User: The target is a MarR family transcriptional regulator: MKELEDLTIIEKEVLLVFCDANNFSLSSHIPLEAVKRRLRDLSPKLVKKAINLLLTNGFIMKHPTRHRITYQLTKKGLHSGNQIKLGISNL
The starting design is a 93-residue minibinder: DERERRFLRVLERLEARLRRLVRRERERLRRQGSPSDDDERVIPRFIFRLVYNAGREFGEEALAERFVFRFLPDLGFDESLVDFFERRFFRRR

Here is the predicted structure of the unmutated complex.
């Protein structure tokens, strides 16, 4: 099980995009397209791989709805995202 | 002036951490063989995000911008990428 310190740069960046798209909220859930739209400048294959890694390591989770699967932050994901964002200000 | 000095110390520590992180990421990419073009882009994108966020939080956006303009080329990233990310993160709302 990977922790924040084990994430690569692209995995950290994708996590932060997830946090931004969900407004750093645990109750927000969004379709994957909303995240991918913010990451168009990066390889789709690497973005997809990073998303899957974040899923399997518990940073994000699926949220099925009536019409589609959406995605939301876990507590681990939100805490980790805040640590990346605030790590500069904690110095 | 005091805020500026404190922010400059933050940038100094961040620079050291980012150099280590970038070195590790570049080594990882080399072990994987053929480099992916997107790997080059994610590094300056991530650096820009962190420094921009710090600048905004400290009220020192101008210093953050100057830092990125020096730091990214110093790491070997193209000057055009600096302009691209500046438009996305510092200028356009």
């Amino acid at each position: 099980m990977k922790e924040l310190e084990d994430l690569t740069i692209i995995e950290k960046e994708v996590l932060l995009v997830f946090c931004d798209a969900n407004n750093f909220s645990l109750s927000s859930h969004i379709p994957l397209e909303a995240v991918k739209r913010r990451l168009r400048d990066l390889s789709p294959k690497l973005v997809k791989k990073a998303i899957n890694l974040l899923l399997t390591n518990g940073f994000i989770m699926k949220h099925p709805t009536r019409h589609r699967i959406t995605y939301q932050l876990t507590k681990k994901g939100l805490h980790s995202g805040n640590q990346i964002k605030l790590g500069i200000s904690n110095l | 002036d005091e805020r500026e000095r404190r922010f400059l110390r933050v940038l100094e520590r961040l620079e050291a951490r980012l150099r280590r992180l970038v070195r590790r990421e570049r080594e990882r990419l080399r072990r994987q063989g053929s480099p992916s073009d997107d790997d080059e882009r994610v590094i300056p994108r991530f650096i820009f995000r962190l420094v921009y966020n710090a600048g905004r939080e400290f009220g020192e956006e101008a210093l953050a911008e100057r830092f990125v303009f020096r730091f990214l080329p110093d790491l070997g990233f193209d000057e055009s990428l600096v302009d691209f990310f500046e438009r996305r993160f510092f200028r356009r709302r």
Where do they meet?

Reply: The target offers hydrophobic side chains, including I9, L42, I84, I88 and L91, around acidic E13, D20 and D41. The binder's second helix covers this site, flanked by its first and fourth. All structures and binding effects here are computed, and none has been tested experimentally. Each variant builds on the incumbent, the best design so far.

User: What's the verdict on D to V at position 38?

Reply: Neutral: predicted binding is about the same, so the starting design stays. This second-helix aspartate only grazes target S43, and valine finds no lasting partner.

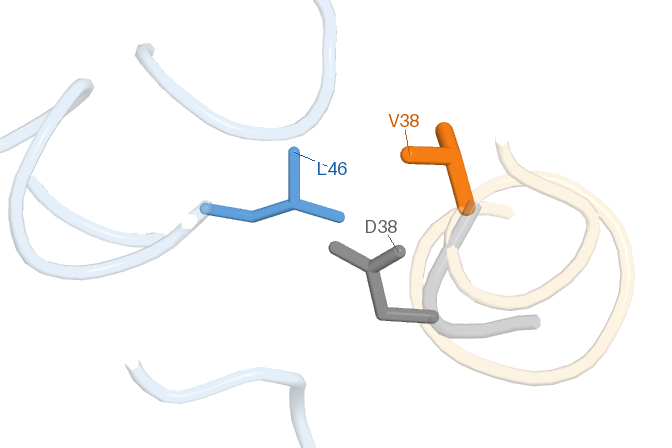
D to V at position 38 near target L46, with the old binder overlaid on the new pose (old side chain gray, new orange, target blue). These views use one predicted model apiece and draw its polar contacts as dashes; the text counts only contacts that most of the models share.

User: Which way does affinity shift with L to I at position 14, R to D at 17, E to L at 25 and F to Y at 58?

Reply: Sharply downward, by prediction. In the incumbent, first-helix L14, R17 and E25 rest against target I88, L91 and I9 respectively. The variant has no reliable placement, and no single mutation can be blamed from this result.

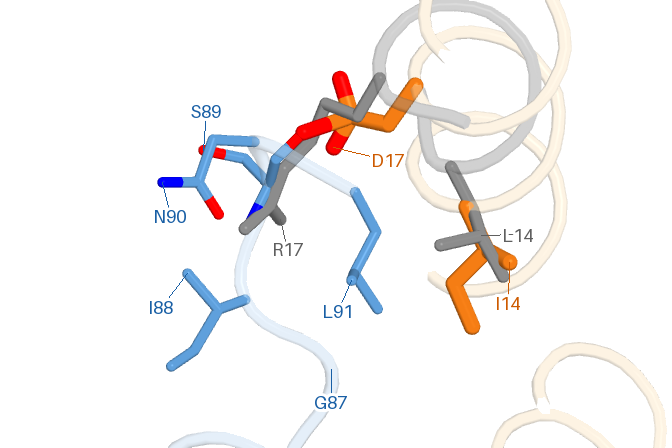
R to D at position 17 and L to I at 14, near target I88 and L91.

User: Would D to Q at position 39 hurt the binder's grip?

Reply: Yes, it is expected to weaken binding. Either side chain meets target L46 from the second helix, but binder R17 loses target L91 and binder R41 loses target L42, suggesting an indirect cost.

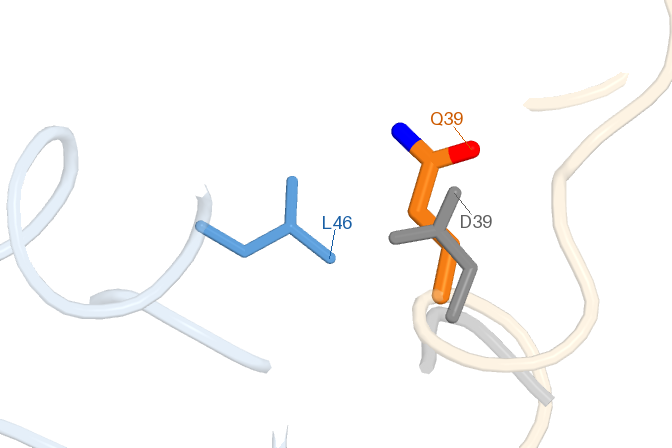
D to Q at position 39, beside target L46.

User: Predict the outcome of E to L at position 25, alone, on complex formation.

Reply: It is predicted to be strongly disfavoured. Leucine still touches target I9, but the binder shifts. Its L21, R28 and R41 lose their packing, while its Q32 and F46 gain target T8 and I88. Glutamate may help position the first helix in a way a greasy side chain cannot.

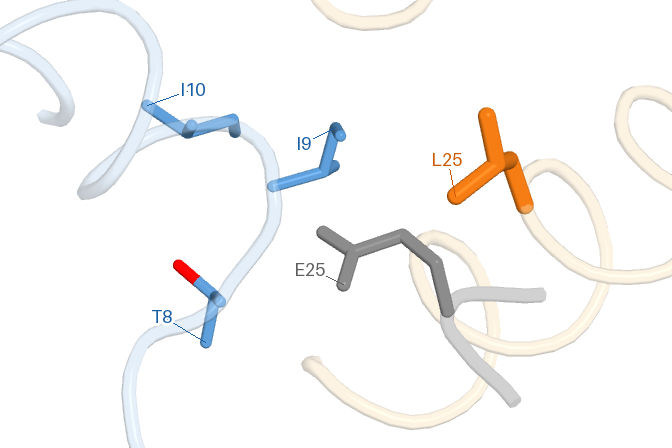
E to L at position 25, with target T8, I9 and I10.

User: Does R to F at position 13 hurt binding?

Reply: Yes, modelled binding weakens. The first-helix arginine lies against target L91, whereas phenylalanine merely brushes target G87. Binder R41 and R45 also lose target L42. A rigid ring may lack arginine's flexible reach.

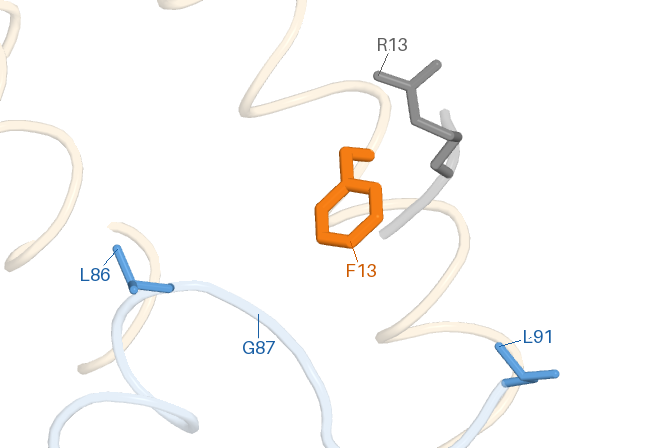
R to F at position 13, near target G87 and L91.

User: What happens to affinity with V to D at position 42, F to M at 46, E to D at 57 and F to Y at 58?

Reply: Predicted affinity falls steeply, and no dependable pose emerges. Binder V42 normally nestles among target I9, I10, E13 and L42, with binder F46 alongside. Burying aspartate beside a glutamate is plausibly costly, though that mutation isn't isolated.

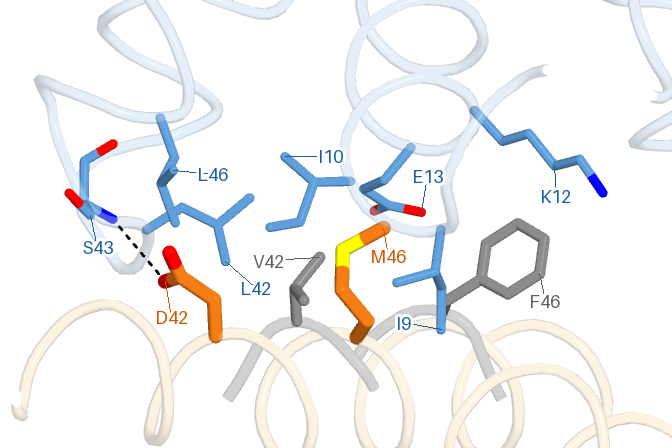
F to M at position 46 and V to D at 42, among target I9, I10, E13 and L42.

User: What's the verdict on R to N at position 45, F to I at 46, L to F at 50 and E to K at 57?

Reply: Very unfavourable, with much weaker predicted binding and an uncertain pose. Asparagine cannot reproduce binder R45's salt bridges to target E13 and D41, but reshaping the hydrophobic side chains at 46 and 50 could matter too.

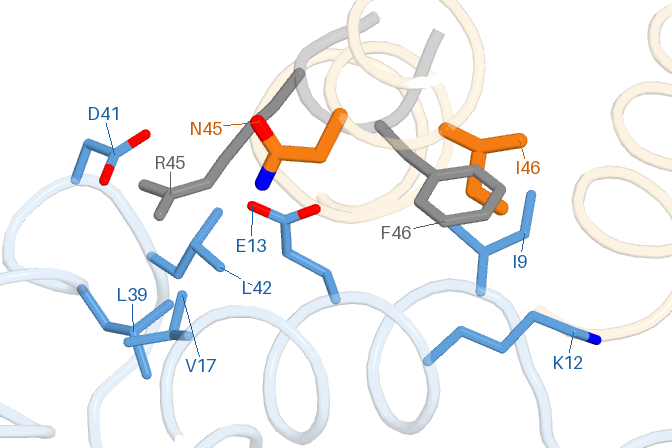
R to N at position 45 and F to I at 46, overlaid on the earlier pose near target I9, E13 and D41.

User: Predict the direction in which R to H at position 45 shifts affinity.

Reply: Downward; a large drop is expected. Histidine hydrogen-bonds to target E13, but the salt bridges and the bond to target R38's backbone disappear. It is probably too short and too rarely charged to span this acidic patch.

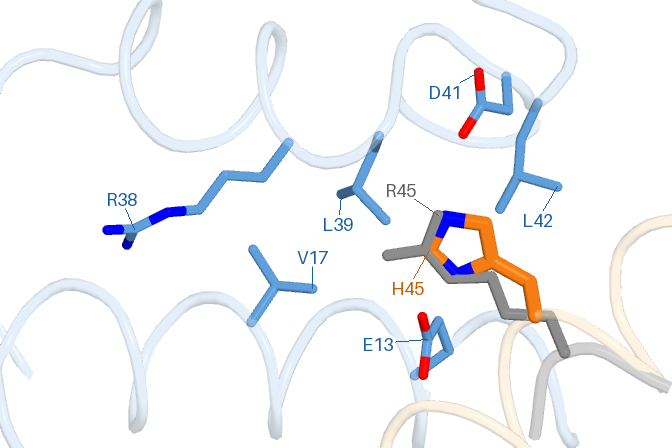
R to H at position 45, with target E13, R38 and D41.

User: Would R to Y at position 49, L to I at 50, E to D at 57 and F to Y at 58 hurt the grip?

Reply: Yes, the computed grip is far weaker, with no trustworthy placement. Binder R49's salt bridges to target E13 and D20 are given up, and L50, which meets target I88, changes shape. Tyrosine may fit poorly, but the effects can't be separated.

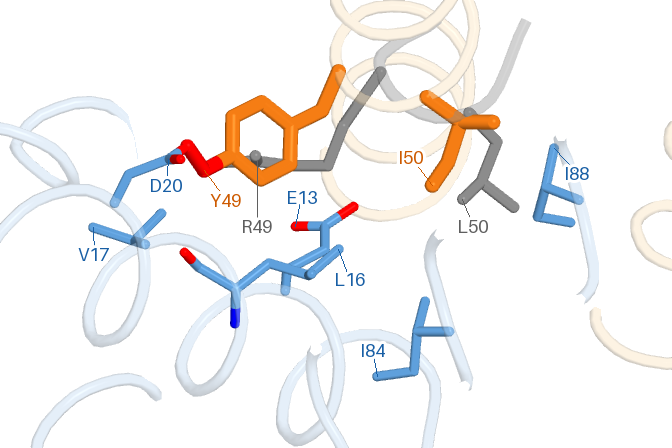
R to Y at position 49 and L to I at 50, near target E13, D20 and I88.

User: How does complex formation fare with R to Q at position 13, R to K at 17, L to F at 21 and E to K at 25?

Reply: It is predicted to be heavily disfavoured. These mutations rework the first-helix face that meets target L91 and I9. The resulting arrangement is too uncertain for contacts to explain the loss.

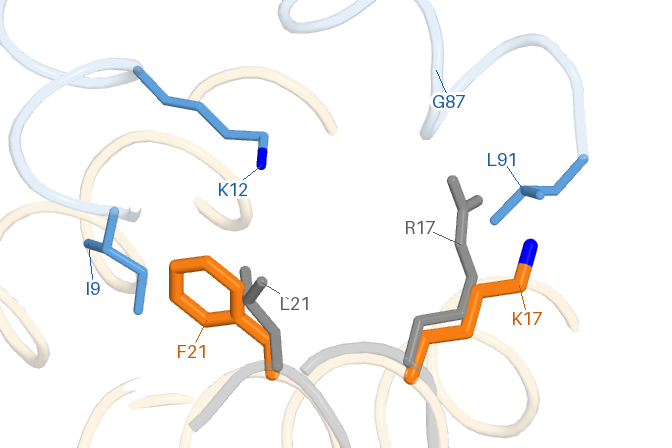
R to K at position 17 and L to F at 21, overlaid on the earlier pose near target I9 and L91.

User: Does R to H at position 49 hurt binding?

Reply: No, it is predicted to help, and this variant becomes the incumbent. Histidine replaces the salt bridges to target E13 and D20 with hydrogen bonds, keeps target L16 and adds V17. A compact polar ring seems to suit this partly acidic, partly hydrophobic spot, even though binder L21 and R41 lose some packing.

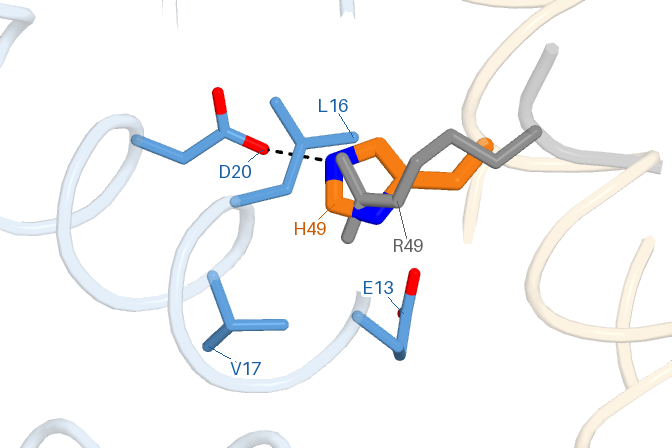
R to H at position 49, with target E13, L16, V17 and D20.

User: What happens to affinity when H to F at position 49 is introduced?

Reply: Computed affinity plunges, and the binder finds no convincing pose. Phenylalanine keeps a ring but cannot hydrogen-bond to target E13 or D20, suggesting that histidine's nitrogens matter.

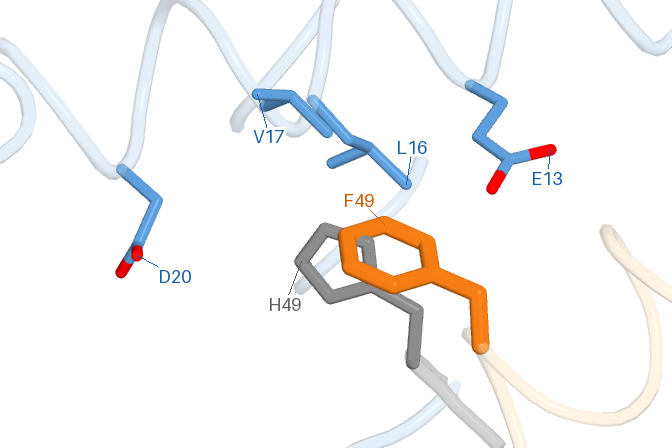
H to F at position 49, with target E13, L16, V17 and D20.

User: What's the verdict on R to E at position 45?

Reply: Unfavourable, with weaker predicted binding. Glutamate still touches target E13 and L42, but the salt bridges give way to a negative charge beside E13. Repulsion probably outweighs binder L21's regained contact with target I9.

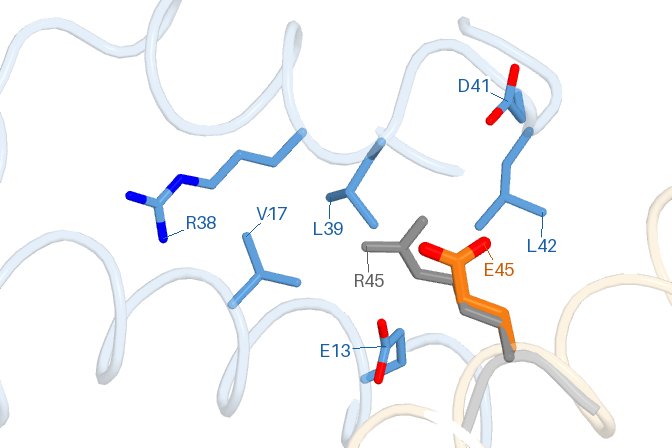
R to E at position 45, near target E13, D41 and L42.

User: Which way does E to F at position 25 shift affinity?

Reply: Far downward, by prediction. Glutamate lies against target I9, and the variant can't be placed reliably. As with leucine, a hydrophobic replacement seems unsuitable despite the hydrophobic neighbour.

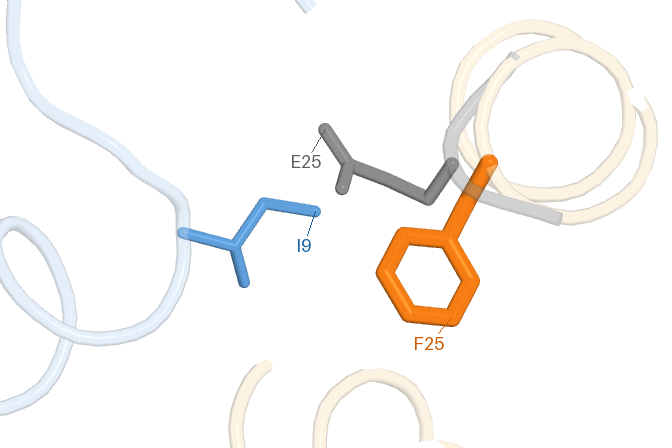
E to F at position 25, beside target I9.

User: Would L to Y at position 14, E to F at 25, R to Y at 41 and F to R at 84 hurt the grip?

Reply: Yes, modelled binding is much weaker and the pose unresolved. In the incumbent, binder R41 bonds to target D41's backbone, and fourth-helix F84 leans on that same residue. The mutation at 25 is damaging alone, so the others remain hard to judge.

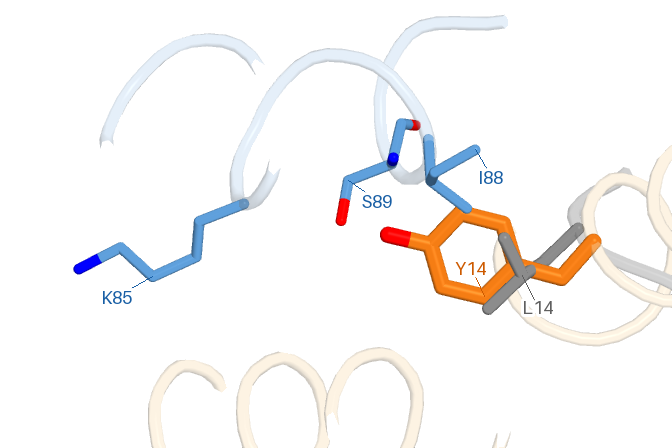
L to Y at position 14, overlaid on the earlier pose near target K85, I88 and S89.

User: Predict the outcome of L to Q at position 18 on complex formation.

Reply: It is predicted to be strongly disfavoured, with no settled pose. Binder L18 has no persistent target partner, so contacts don't explain this. The leucine may support the first helix within the binder's own fold.

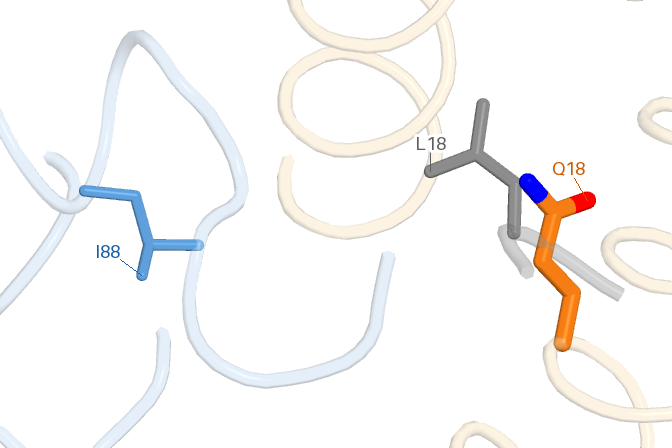
L to Q at position 18, with target I88.

User: Does I to L at position 43 hurt binding?

Reply: No, predicted binding improves, making this the incumbent. The second-helix residue gives up its own contact with target I9, yet binder L21 regains I9 and binder F46 reaches target L91. Leucine's different branching may let its neighbours settle better.

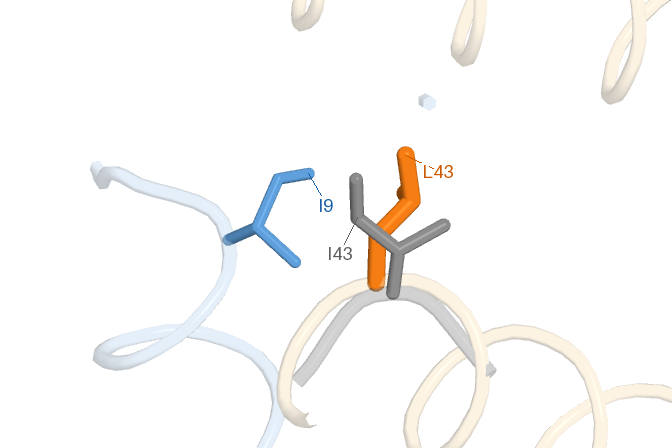
I to L at position 43, near target I9.

User: What happens to affinity with D to E at position 38, R to E at 45, F to L at 46 and F to N at 85?

Reply: Expected affinity falls a long way. The binder docks differently, position 45 loses its salt bridges, and binder L46 misses target K12, I84 and L91, which phenylalanine reaches. Charge reversal and lost bulk may both contribute.

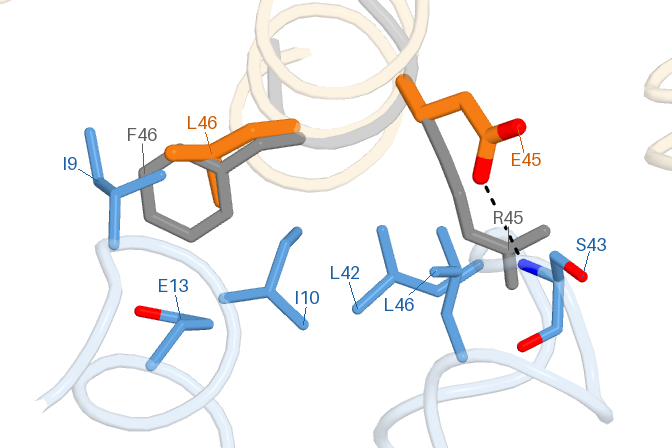
F to L at position 46 and R to E at 45 near target I9, E13 and S43, with the old binder overlaid on the new pose.

User: What's the verdict on R to K at position 45, F to I at 48, F to H at 58 and R to D at 92?

Reply: Favourable: predicted binding improves, and all four are kept. Lysine retains the salt bridge to target D41 and the bond to target R38's backbone, though not the bridge to E13. The other three have no lasting target contacts. Elsewhere, binder D38 gains a hydrogen bond to target S43, while binder R24 approaches like-charged target K12. No one mutation can take the credit.

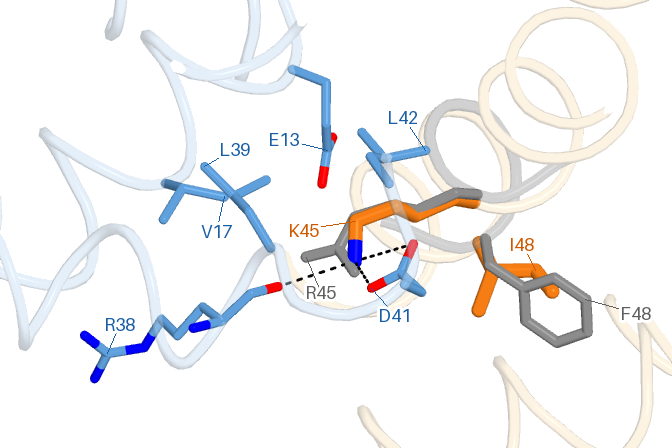
R to K at position 45 and F to I at 48, with target E13, R38 and D41.

User: Which design is best overall?

Reply: That variant, which also carries L43 and H49, is predicted to bind far better than the start: DERERRFLRVLERLEARLRRLVRRERERLRRQGSPSDDDERVLPKFIIHLVYNAGREHGEEALAERFVFRFLPDLGFDESLVDFFERRFFRDR

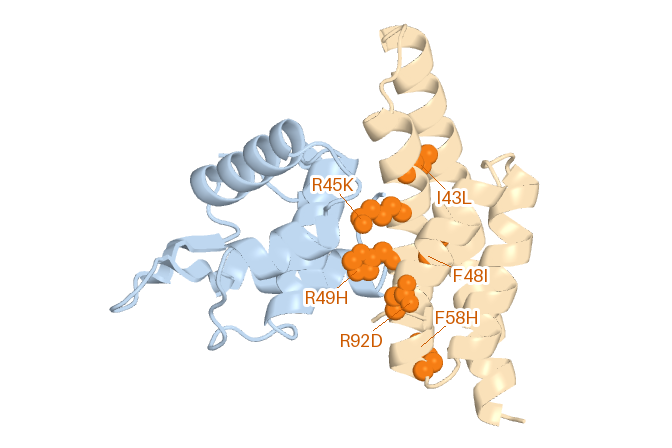
The whole final complex, with the target pale blue, the binder pale orange and side chains that differ from the start as orange spheres.

User: What does this target want from a binder?

Reply: The predictions favour a second helix with hydrophobic V42, F46 and L50 covering the target's I9, I84 and L91 surface, although those binder positions change only in combinations. They favour a long, positive side chain at 45 facing target E13 and D41, and histidine at 49 bonding to target E13 and D20. Around the edges, binder D38 meets target S43, binder E57 pairs with target K85, and binder F84, F85 and R88 gather at target D41.

Leucine is preferred at binder positions 18 and 43 despite lacking steady target contact. For predicted affinity, avoid histidine or glutamate at 45, phenylalanine at 13 or 49, glutamine at 18 or 39, and hydrophobic replacements for binder E25.